# An antibody Fv against a DUF1987 domain-containing protein

The starting design was an antibody Fv that sat across a helical face of its target, a DUF1987 domain-containing protein, and reached the strands near the target's N-terminus.

Target sequence: MDVLRFDATEDLPYVMFDNSKGVFEIAKRSLPENAILFYEPLIEHVTEYLRTPKEETNVILHFDYISTSSTKQVMKMIMQFDELSKTKKVNLNWNYDIGDTDMLQTGSRLEKLTGMKFLFNEVRS

Starting design: VH: DVKLQESGGGLVQPGGSLKLSCAASGFTISKKMMSWVRQTPEKRLEWVAYIAPEDDDTYYPDTVKGRFTISRDNAKNTLYLQMNSLKEDTAMYYCARLTVLSSGPLGMDVWGAGTTVTVSS VL: DIQMTQSPSSLSASLGGKVTITCKASQDIYKSLAWYQHKPGKGPRLLIHYASTLHPGIPSRFSGSGSGRDYSFSISNLEPEDIATYYCLQVLDSLTFGGGTKLEIK

Modelled complex:
């Protein structure tokens, strides 16, 4: 499967993972009742991509809110992309809305914990 | 061949404890999400626990949280369910393997035959 | 919490006939839905995953369809071994089973 797409709900994020383009986007609110179950197909989709990755990969993470359990799963995916970045170009974009200092701090914490270099973008949603 | 087999069910008094086991063969239990699901006397199926692959993160519904503990022994390739403070918990208990299937979503593709727990008043 | 409403709760049908069971989700689940057969004394058996994909080894007389919130499961050419209870399961977030459908063959 080259494309995995979920529209956002009140509690589950927008997801657009396109292996054929090397583009991976998660956005909006991530409050699944069970983050491990929700994120496992997403993590497996990235695992499959990493078998034949593109020369350039674009990751876009743009949360209005992310639960602690979701953060742990997203960190696993970031570490997969960090490993890829050792051999291919990976742009990991942490996008946060204007004035959302909590989400900026969350991204800064994840950058430090994973060792992956993030591109921080302040955006108007 | 991939197989799961539960054991340890029985009759127990309210407030009592029981430990269920699930022996796995044909795959490495630590590499899959594993779960316990119960069928109530009313024939409803309810999940009661699961454990993440590799790192022992666990999840429980509110109905059993604090009373049930899922764990595994990787050396024995065996899953466990410790059940304490038993009350409205009479059911057939199944262990099941969760995996990402060929189309990409999760599925419980392998189940045991179950073990019965009866909480008598 | 994603709720699953399964209908009907019971069915009676003739050998060689066709039955249809439905599940409705409280939100879009993006075909993240499986169908299970359950017989007394055995564990549930995965029949269909991703709403419509037959699991390996399952006869083609079992079928599934649907998208969004609305999903259907059918058995054609009913056989005596199809006497069972059938469940849907959403696997998008958490695990929520439908209430089940008991199938009897008259």
């Amino acid at each position: 499967m080259d494309v995995l797409r979920f529209d956002a709900t009140e509690d589950l994020p927008y997801v657009m993972f396109d292996n054929s383009k090397g583009v991976f986007e998660i956005a909006k609110r991530s409050l699944p009742e069970n983050a491990i179950l929700f994120y496992e197909p997403l993590i497996e989709h990235v695992t499959e991509y990493l078998r034949t990755p593109k020369e350039e990969t674009n990751v876009i993470l743009h949360f209005d809110y992310i639960s602690t359990s979701s953060t742990k799963q997203v960190m696993k995916m970031i570490m997969q992309f960090d490993e890829l970045s050792k051999t291919k170009k990976v742009n990991l974009n942490w996008n946060y809305d204007i004035g959302d200092t909590d989400m900026l701090q969350t991204g800064s914490r994840l950058e430090k914990l994973t060792g992956m270099k993030f591109l921080f973008n302040e955006v108007r949603s | 061949d991939v197989k799961l087999q539960e054991s340890g069910g029985g009759l127990v008094q309210p407030g009592g404890s029981l430990k269920l086991s699930c022996a796995a063969s044909g795959f490495t239990i630590s590499k899959k999400m594993m779960s316990w699901v119960r069928q109530t006397p009313e024939k409803r199926l309810e999940w009661v626990a699961y454990i993440a692959p590799e790192d022992d993160d666990t999840y429980y519904p509110d109905t059993v949280k604090g009373r049930f503990t899922i764990s595994r022994d990787n050396a024995k390739n065996t899953l466990y369910l410790q059940m304490n403070s038993l009350k409205e918990d009479t059911a057939m208990y199944y262990c099941a393997r969760l995996t990402v299937l060929s189309s990409g979503p999760l599925g419980m593709d392998v189940w045991g035959a179950g073990t019965t727990v009866t909480v008598s008043s | 919490d994603i709720q699953m409403t399964q209908s009907p709760s019971s069915l009676s049908a003739s050998l060689g006939g066709k039955v249809t069971i439905t599940c409705k989700a409280s939100q879009d689940i993006y075909k993240s839905l499986a169908w299970y057969q359950h017989k007394p004394g055995k564990g549930p058996r995965l029949l269909i995953h991703y709403a419509s994909t037959l699991h390996p080894g399952i006869p083609s007389r079992f079928s599934g369809s649907g998208s969004g919130r609305d999903y259907s499961f059918s058995i054609s050419n009913l056989e005596p071994e199809d006497i069972a209870t059938y469940y849907c399961l959403q696997v998008l977030d958490s695990l929520t089973f439908g209430g089940g459908t008991k199938l009897e063959i008259k």

Residues are numbered sequentially along each chain, not by an antibody scheme. Nothing here was measured: all structures and effects on binding are computed predictions.

The heavy chain covered target N34, I36, L37, E40 and E44 and formed salt bridges with K72 and K76. The light chain met target M1, F6, D7 and L12, the P32–N34 loop, and the helical residues L37 and F38. Each mutant carried one swap and was compared with the baseline, the best design up to that point.

## CDR-H2 and the target helices

The swap Y50→F removed a hydroxyl from heavy-chain CDR-H2, where the tyrosine had rested against target N34 and hydrogen-bonded to it. Relative to the starting design, the mutant was predicted to bind far better, and it became the baseline. F50 touched both N34 and I36, while light-chain D93 and S94 adjusted their contacts around target E33 and N34. The hydrogen bond may not have repaid the cost of taking the hydroxyl out of water.

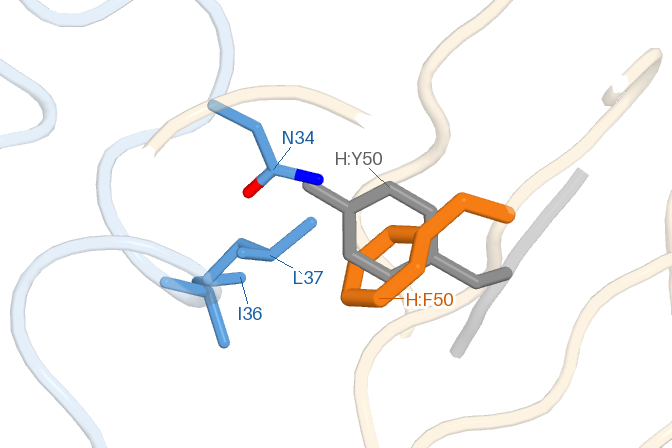
Heavy-chain Y50→F near target N34, I36 and L37, with the old side chain gray, the new one orange and target residues blue. Here and below, any dashes link polar atoms that lie close in one sampled model; the description keeps to bonds found in a majority of the models.

Heavy-chain D57→E lengthened the acidic side chain that paired with target K72. Our model suggested that recognition was essentially unaffected, and D57 stayed. Glutamate kept the salt bridge and also reached I36, an extra contact that apparently added little.

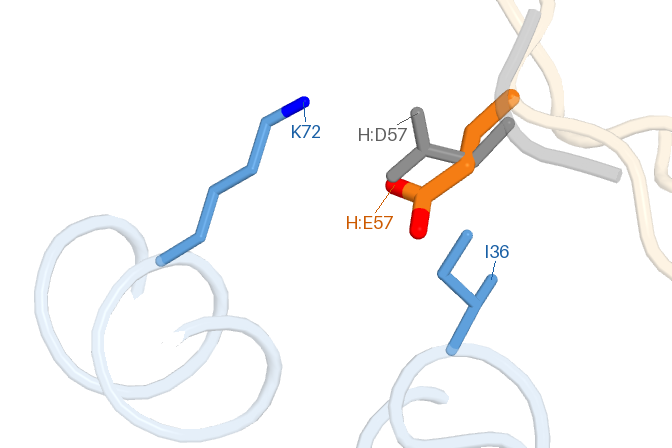
Heavy-chain D57→E with target I36 and K72.

## The light chain at the loop and strands

In light-chain CDR-L3, D93→N neutralized a residue that touched target L12, P32 and F38 and hydrogen-bonded to the backbone of E33 and N34, close to the negative charge of E33. Placed in the baseline, the swap shifted predicted binding unfavorably and was dropped. Asparagine lost the P32 contact and the bond to the E33 backbone, which probably outweighed any relief of charge repulsion.

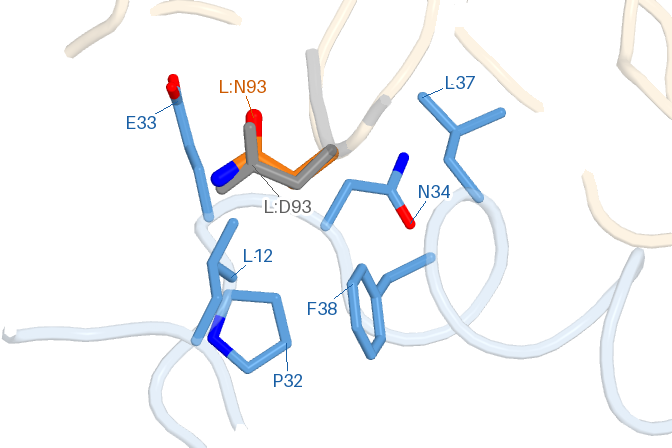
Light-chain D93→N with target L12, P32, E33, N34 and F38.

Light-chain Y30→F altered a CDR-L1 ring that lay against target F6 and D7 and hydrogen-bonded to the D7 backbone. Computed affinity rose, and this mutant became the baseline. Phenylalanine gave up the hydrogen bond but kept both neighbors and added T9, suggesting that a plain ring fitted this surface more comfortably.

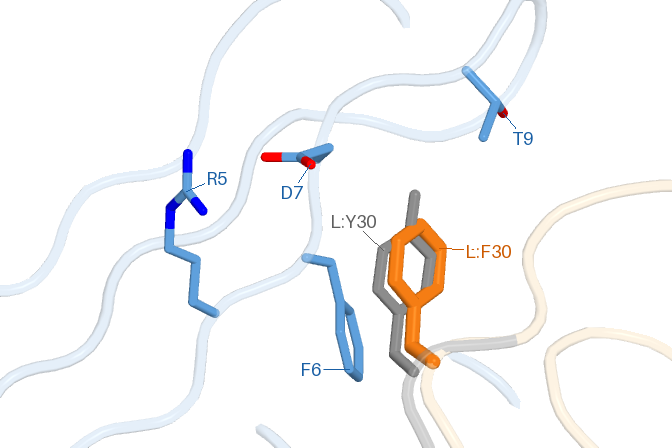
Light-chain Y30→F with target R5, F6, D7 and T9.

## The far end of CDR-H2

Heavy-chain D57→E was tried again, now alongside light-chain F30, with the aspartate still bridged to target K72. The modelled affinity about equalled that of the baseline, which was retained. Once more glutamate held the salt bridge and touched I36, so either acid seemed able to serve the flexible lysine.

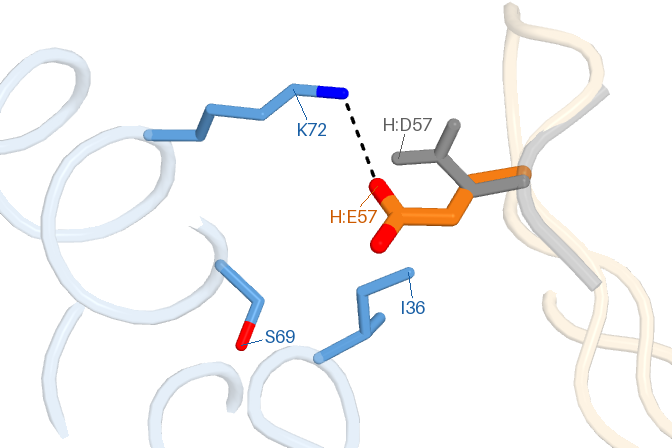
Heavy-chain D57→E with target I36, S69 and K72.

Heavy-chain Y59→P replaced a ring that leaned on target N34. This mutant was predicted to bind better than the baseline and was carried forward. Proline only grazed N34, but other contacts moved: heavy-chain M33 exchanged target I36 for L37, and light-chain D93 regained its packing against target E33. The proline's own contacts did not explain the gain, which may have come from a change in backbone shape.

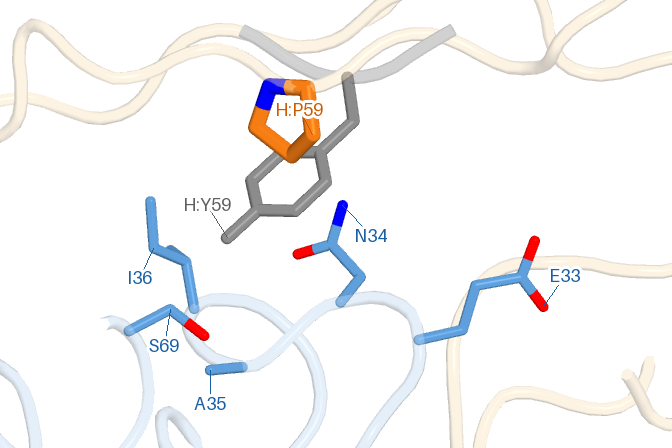
Heavy-chain Y59→P with target E33, N34, A35 and I36.

## The light chain over target L37 and F6

Light-chain L95→K put a charge in CDR-L3 where leucine had nestled against target L37. Our model suggested that this greatly hindered recognition, and L95 was kept. Lysine scarcely reached L37, and heavy-chain V100 lost contact with target E40. The likely cost was the loss of a hydrophobic pairing, compounded by an amine with no evident partner.

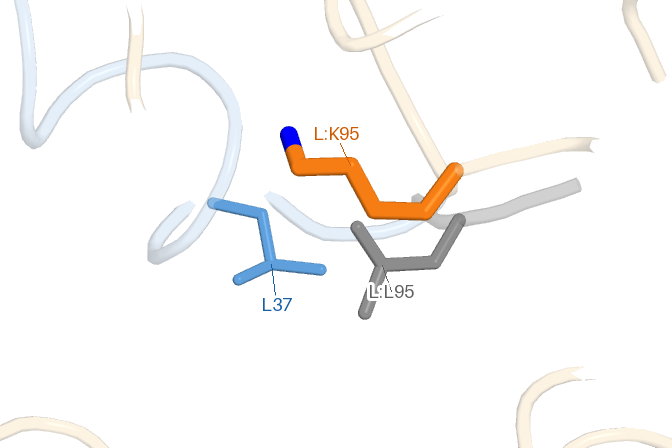
Light-chain L95→K with target L37.

Light-chain F30→D exchanged the ring spanning target F6, D7 and T9 for a short acid. In the baseline, this moved predicted binding in an unfavorable direction, so F30 remained. Aspartate touched F6 and hydrogen-bonded to the D7 backbone, but it covered less surface and brought like charges together at D7. Both effects plausibly counted against it.

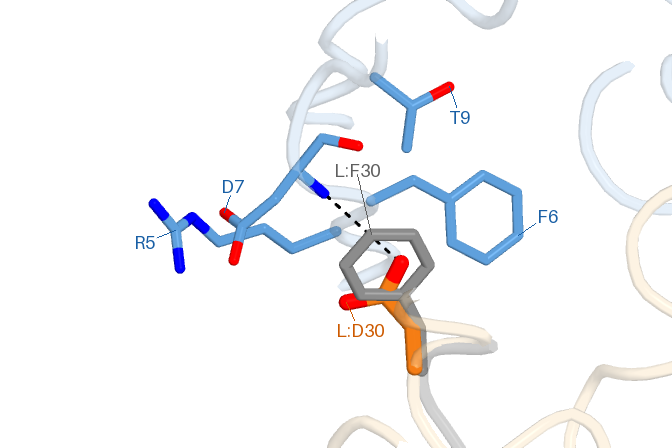
Light-chain F30→D with target R5, F6, D7 and T9.

Light-chain S32→P changed a CDR-L1 residue that only brushed target F6. Expected affinity was lowered, and the swap was set aside. Proline made fuller contact with F6, and heavy-chain D55 gained a hydrogen bond to target Q73, so the contacts did not account for the decline. Proline may have strained the loop.

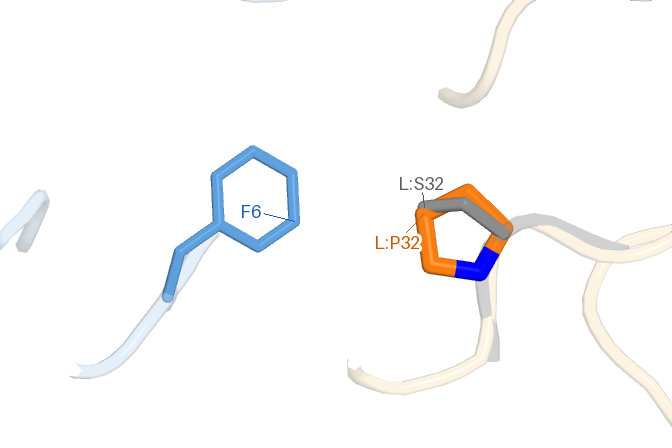
Light-chain S32→P with target F6.

## The helical face and the N-terminal strand

In heavy-chain CDR-H3, V100→L enlarged a side chain seated among target E40, P41 and E44. Its predicted affinity trailed that of the baseline, and valine stayed. Leucine kept P41 and E44 but lost E40, while heavy-chain L106 parted from target P41. The compact, β-branched valine probably matched this stretch of helix more closely.

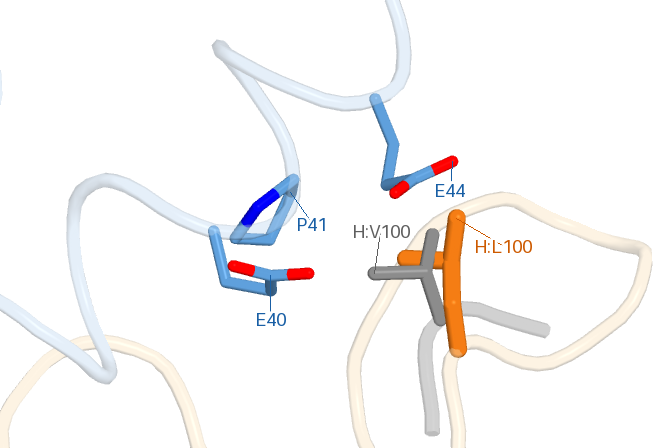
Heavy-chain V100→L with target E40, P41 and E44.

Heavy-chain F50→S removed the CDR-H2 ring, which by then contacted target N34, I36 and L37. The mutant was predicted to bind far worse than the baseline and was discarded. Serine made only glancing contact with N34. Heavy-chain M33 and A52 picked up target I36, and heavy-chain W47 met N34, apparently without compensating. Taken with the tyrosine result, this pointed to a site suited to nonpolar bulk.

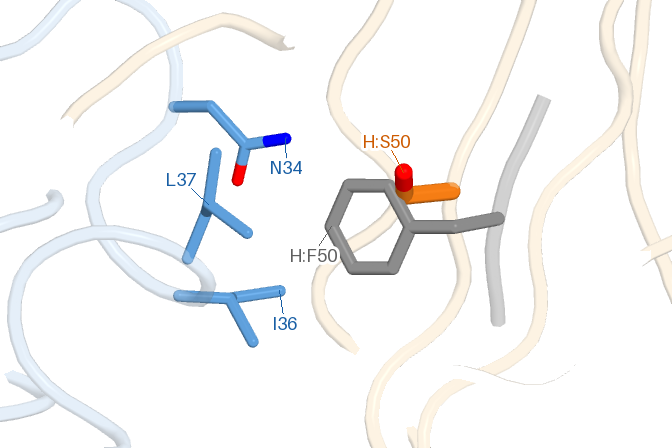
Heavy-chain F50→S with target N34, I36 and L37.

Light-chain F30→Y restored the hydroxyl to the ring lying over target F6, D7 and T9. Our model suggested that recognition suffered, and the baseline stood. Tyrosine recovered the bond to the D7 backbone but packed only against F6. As with aspartate, that bond seemed a poor trade for broader contact.

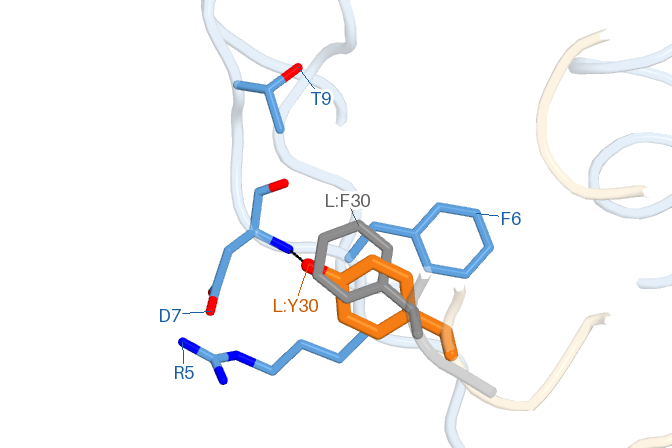
Light-chain F30→Y with target R5, F6, D7 and T9.

## The heavy chain near target P41 and K76

Heavy-chain G104→L added a side chain at a CDR-H3 position that just skimmed target P41. Introduced into the baseline, it shifted computed binding unfavorably and was not kept. Leucine reached target M1, a new contact that left the decline unexplained. The loop may have depended on the backbone freedom of glycine.

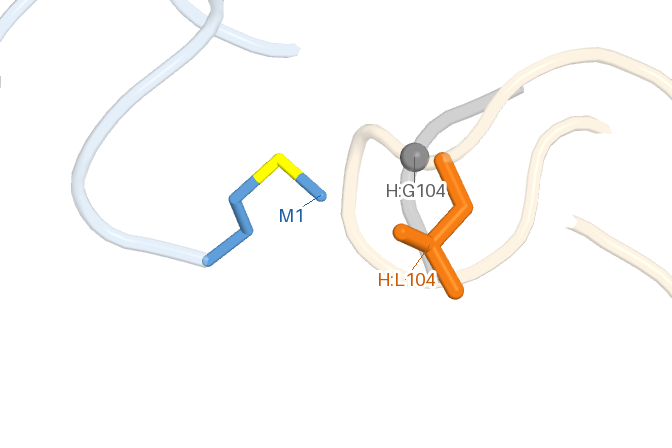
Heavy-chain G104→L with target M1.

At the adjacent position, heavy-chain P105→S replaced another residue in marginal contact with target P41. Predicted affinity was neither clearly raised nor lowered, and proline remained. Serine made no lasting contact with the target, and the rearrangements around light-chain D93 and heavy-chain M33 appeared to have little net effect.

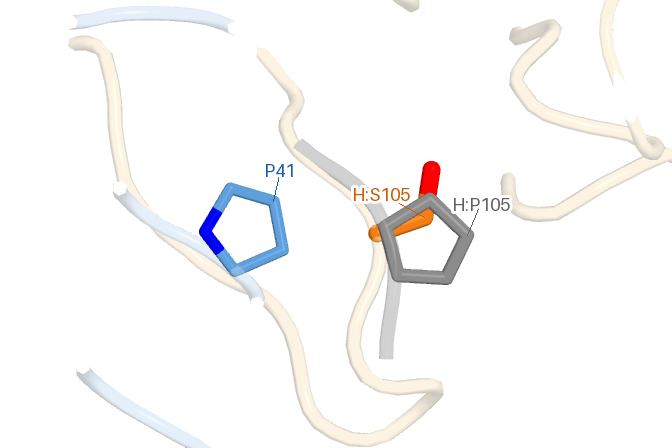
Heavy-chain P105→S with target P41.

Heavy-chain D55→Y replaced the CDR-H2 acid that touched target I36 and formed a salt bridge with K76. The modelled affinity fell short of the baseline's, so D55 was retained. Tyrosine lay along K76 and hydrogen-bonded to it and to Q73, but these neutral interactions probably could not replace the charge pair and the I36 contact.

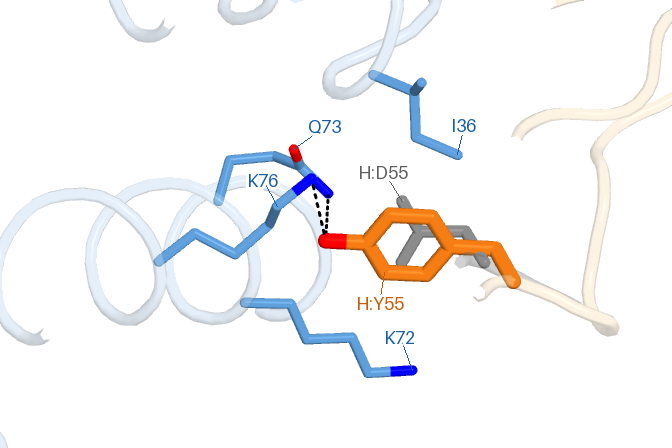
Heavy-chain D55→Y with target I36, K72, Q73 and K76.

## The whole interface

The best design overall combined heavy-chain Y50→F and Y59→P with light-chain Y30→F. It was predicted to bind far better than the starting design, and its interface was modelled with confidence.

Final design: VH: DVKLQESGGGLVQPGGSLKLSCAASGFTISKKMMSWVRQTPEKRLEWVAFIAPEDDDTPYPDTVKGRFTISRDNAKNTLYLQMNSLKEDTAMYYCARLTVLSSGPLGMDVWGAGTTVTVSS VL: DIQMTQSPSSLSASLGGKVTITCKASQDIFKSLAWYQHKPGKGPRLLIHYASTLHPGIPSRFSGSGSGRDYSFSISNLEPEDIATYYCLQVLDSLTFGGGTKLEIK

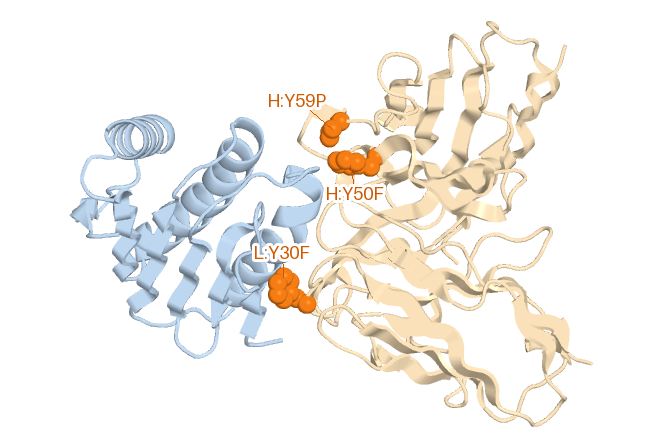
The final complex, with the target pale blue, the binder pale orange and the side chains that differ from the start as orange spheres.

The predictions favored nonpolar cover for two patches of this target. Around target N34, I36 and L37, that meant phenylalanine at heavy-chain 50 and leucine at light-chain 95, where serine and lysine, respectively, brought the largest predicted losses. Over target F6, D7 and T9, it meant phenylalanine at light-chain 30. At both aromatic positions, a plain ring was preferred to a hydrogen-bonding tyrosine.

Around these patches, the predictions favored a compact valine at heavy-chain 100, aspartate at heavy-chain 55 facing target K76, and aspartate at light-chain 93 against the backbone of target E33 and N34. Either acid served at heavy-chain 57. Proline was favored at heavy-chain 59 but disfavored at light-chain 32. The other changes to avoid, by these predictions, were neutralizing heavy-chain D55 or light-chain D93, placing an acid beside target D7, and enlarging heavy-chain V100 or G104 to leucine.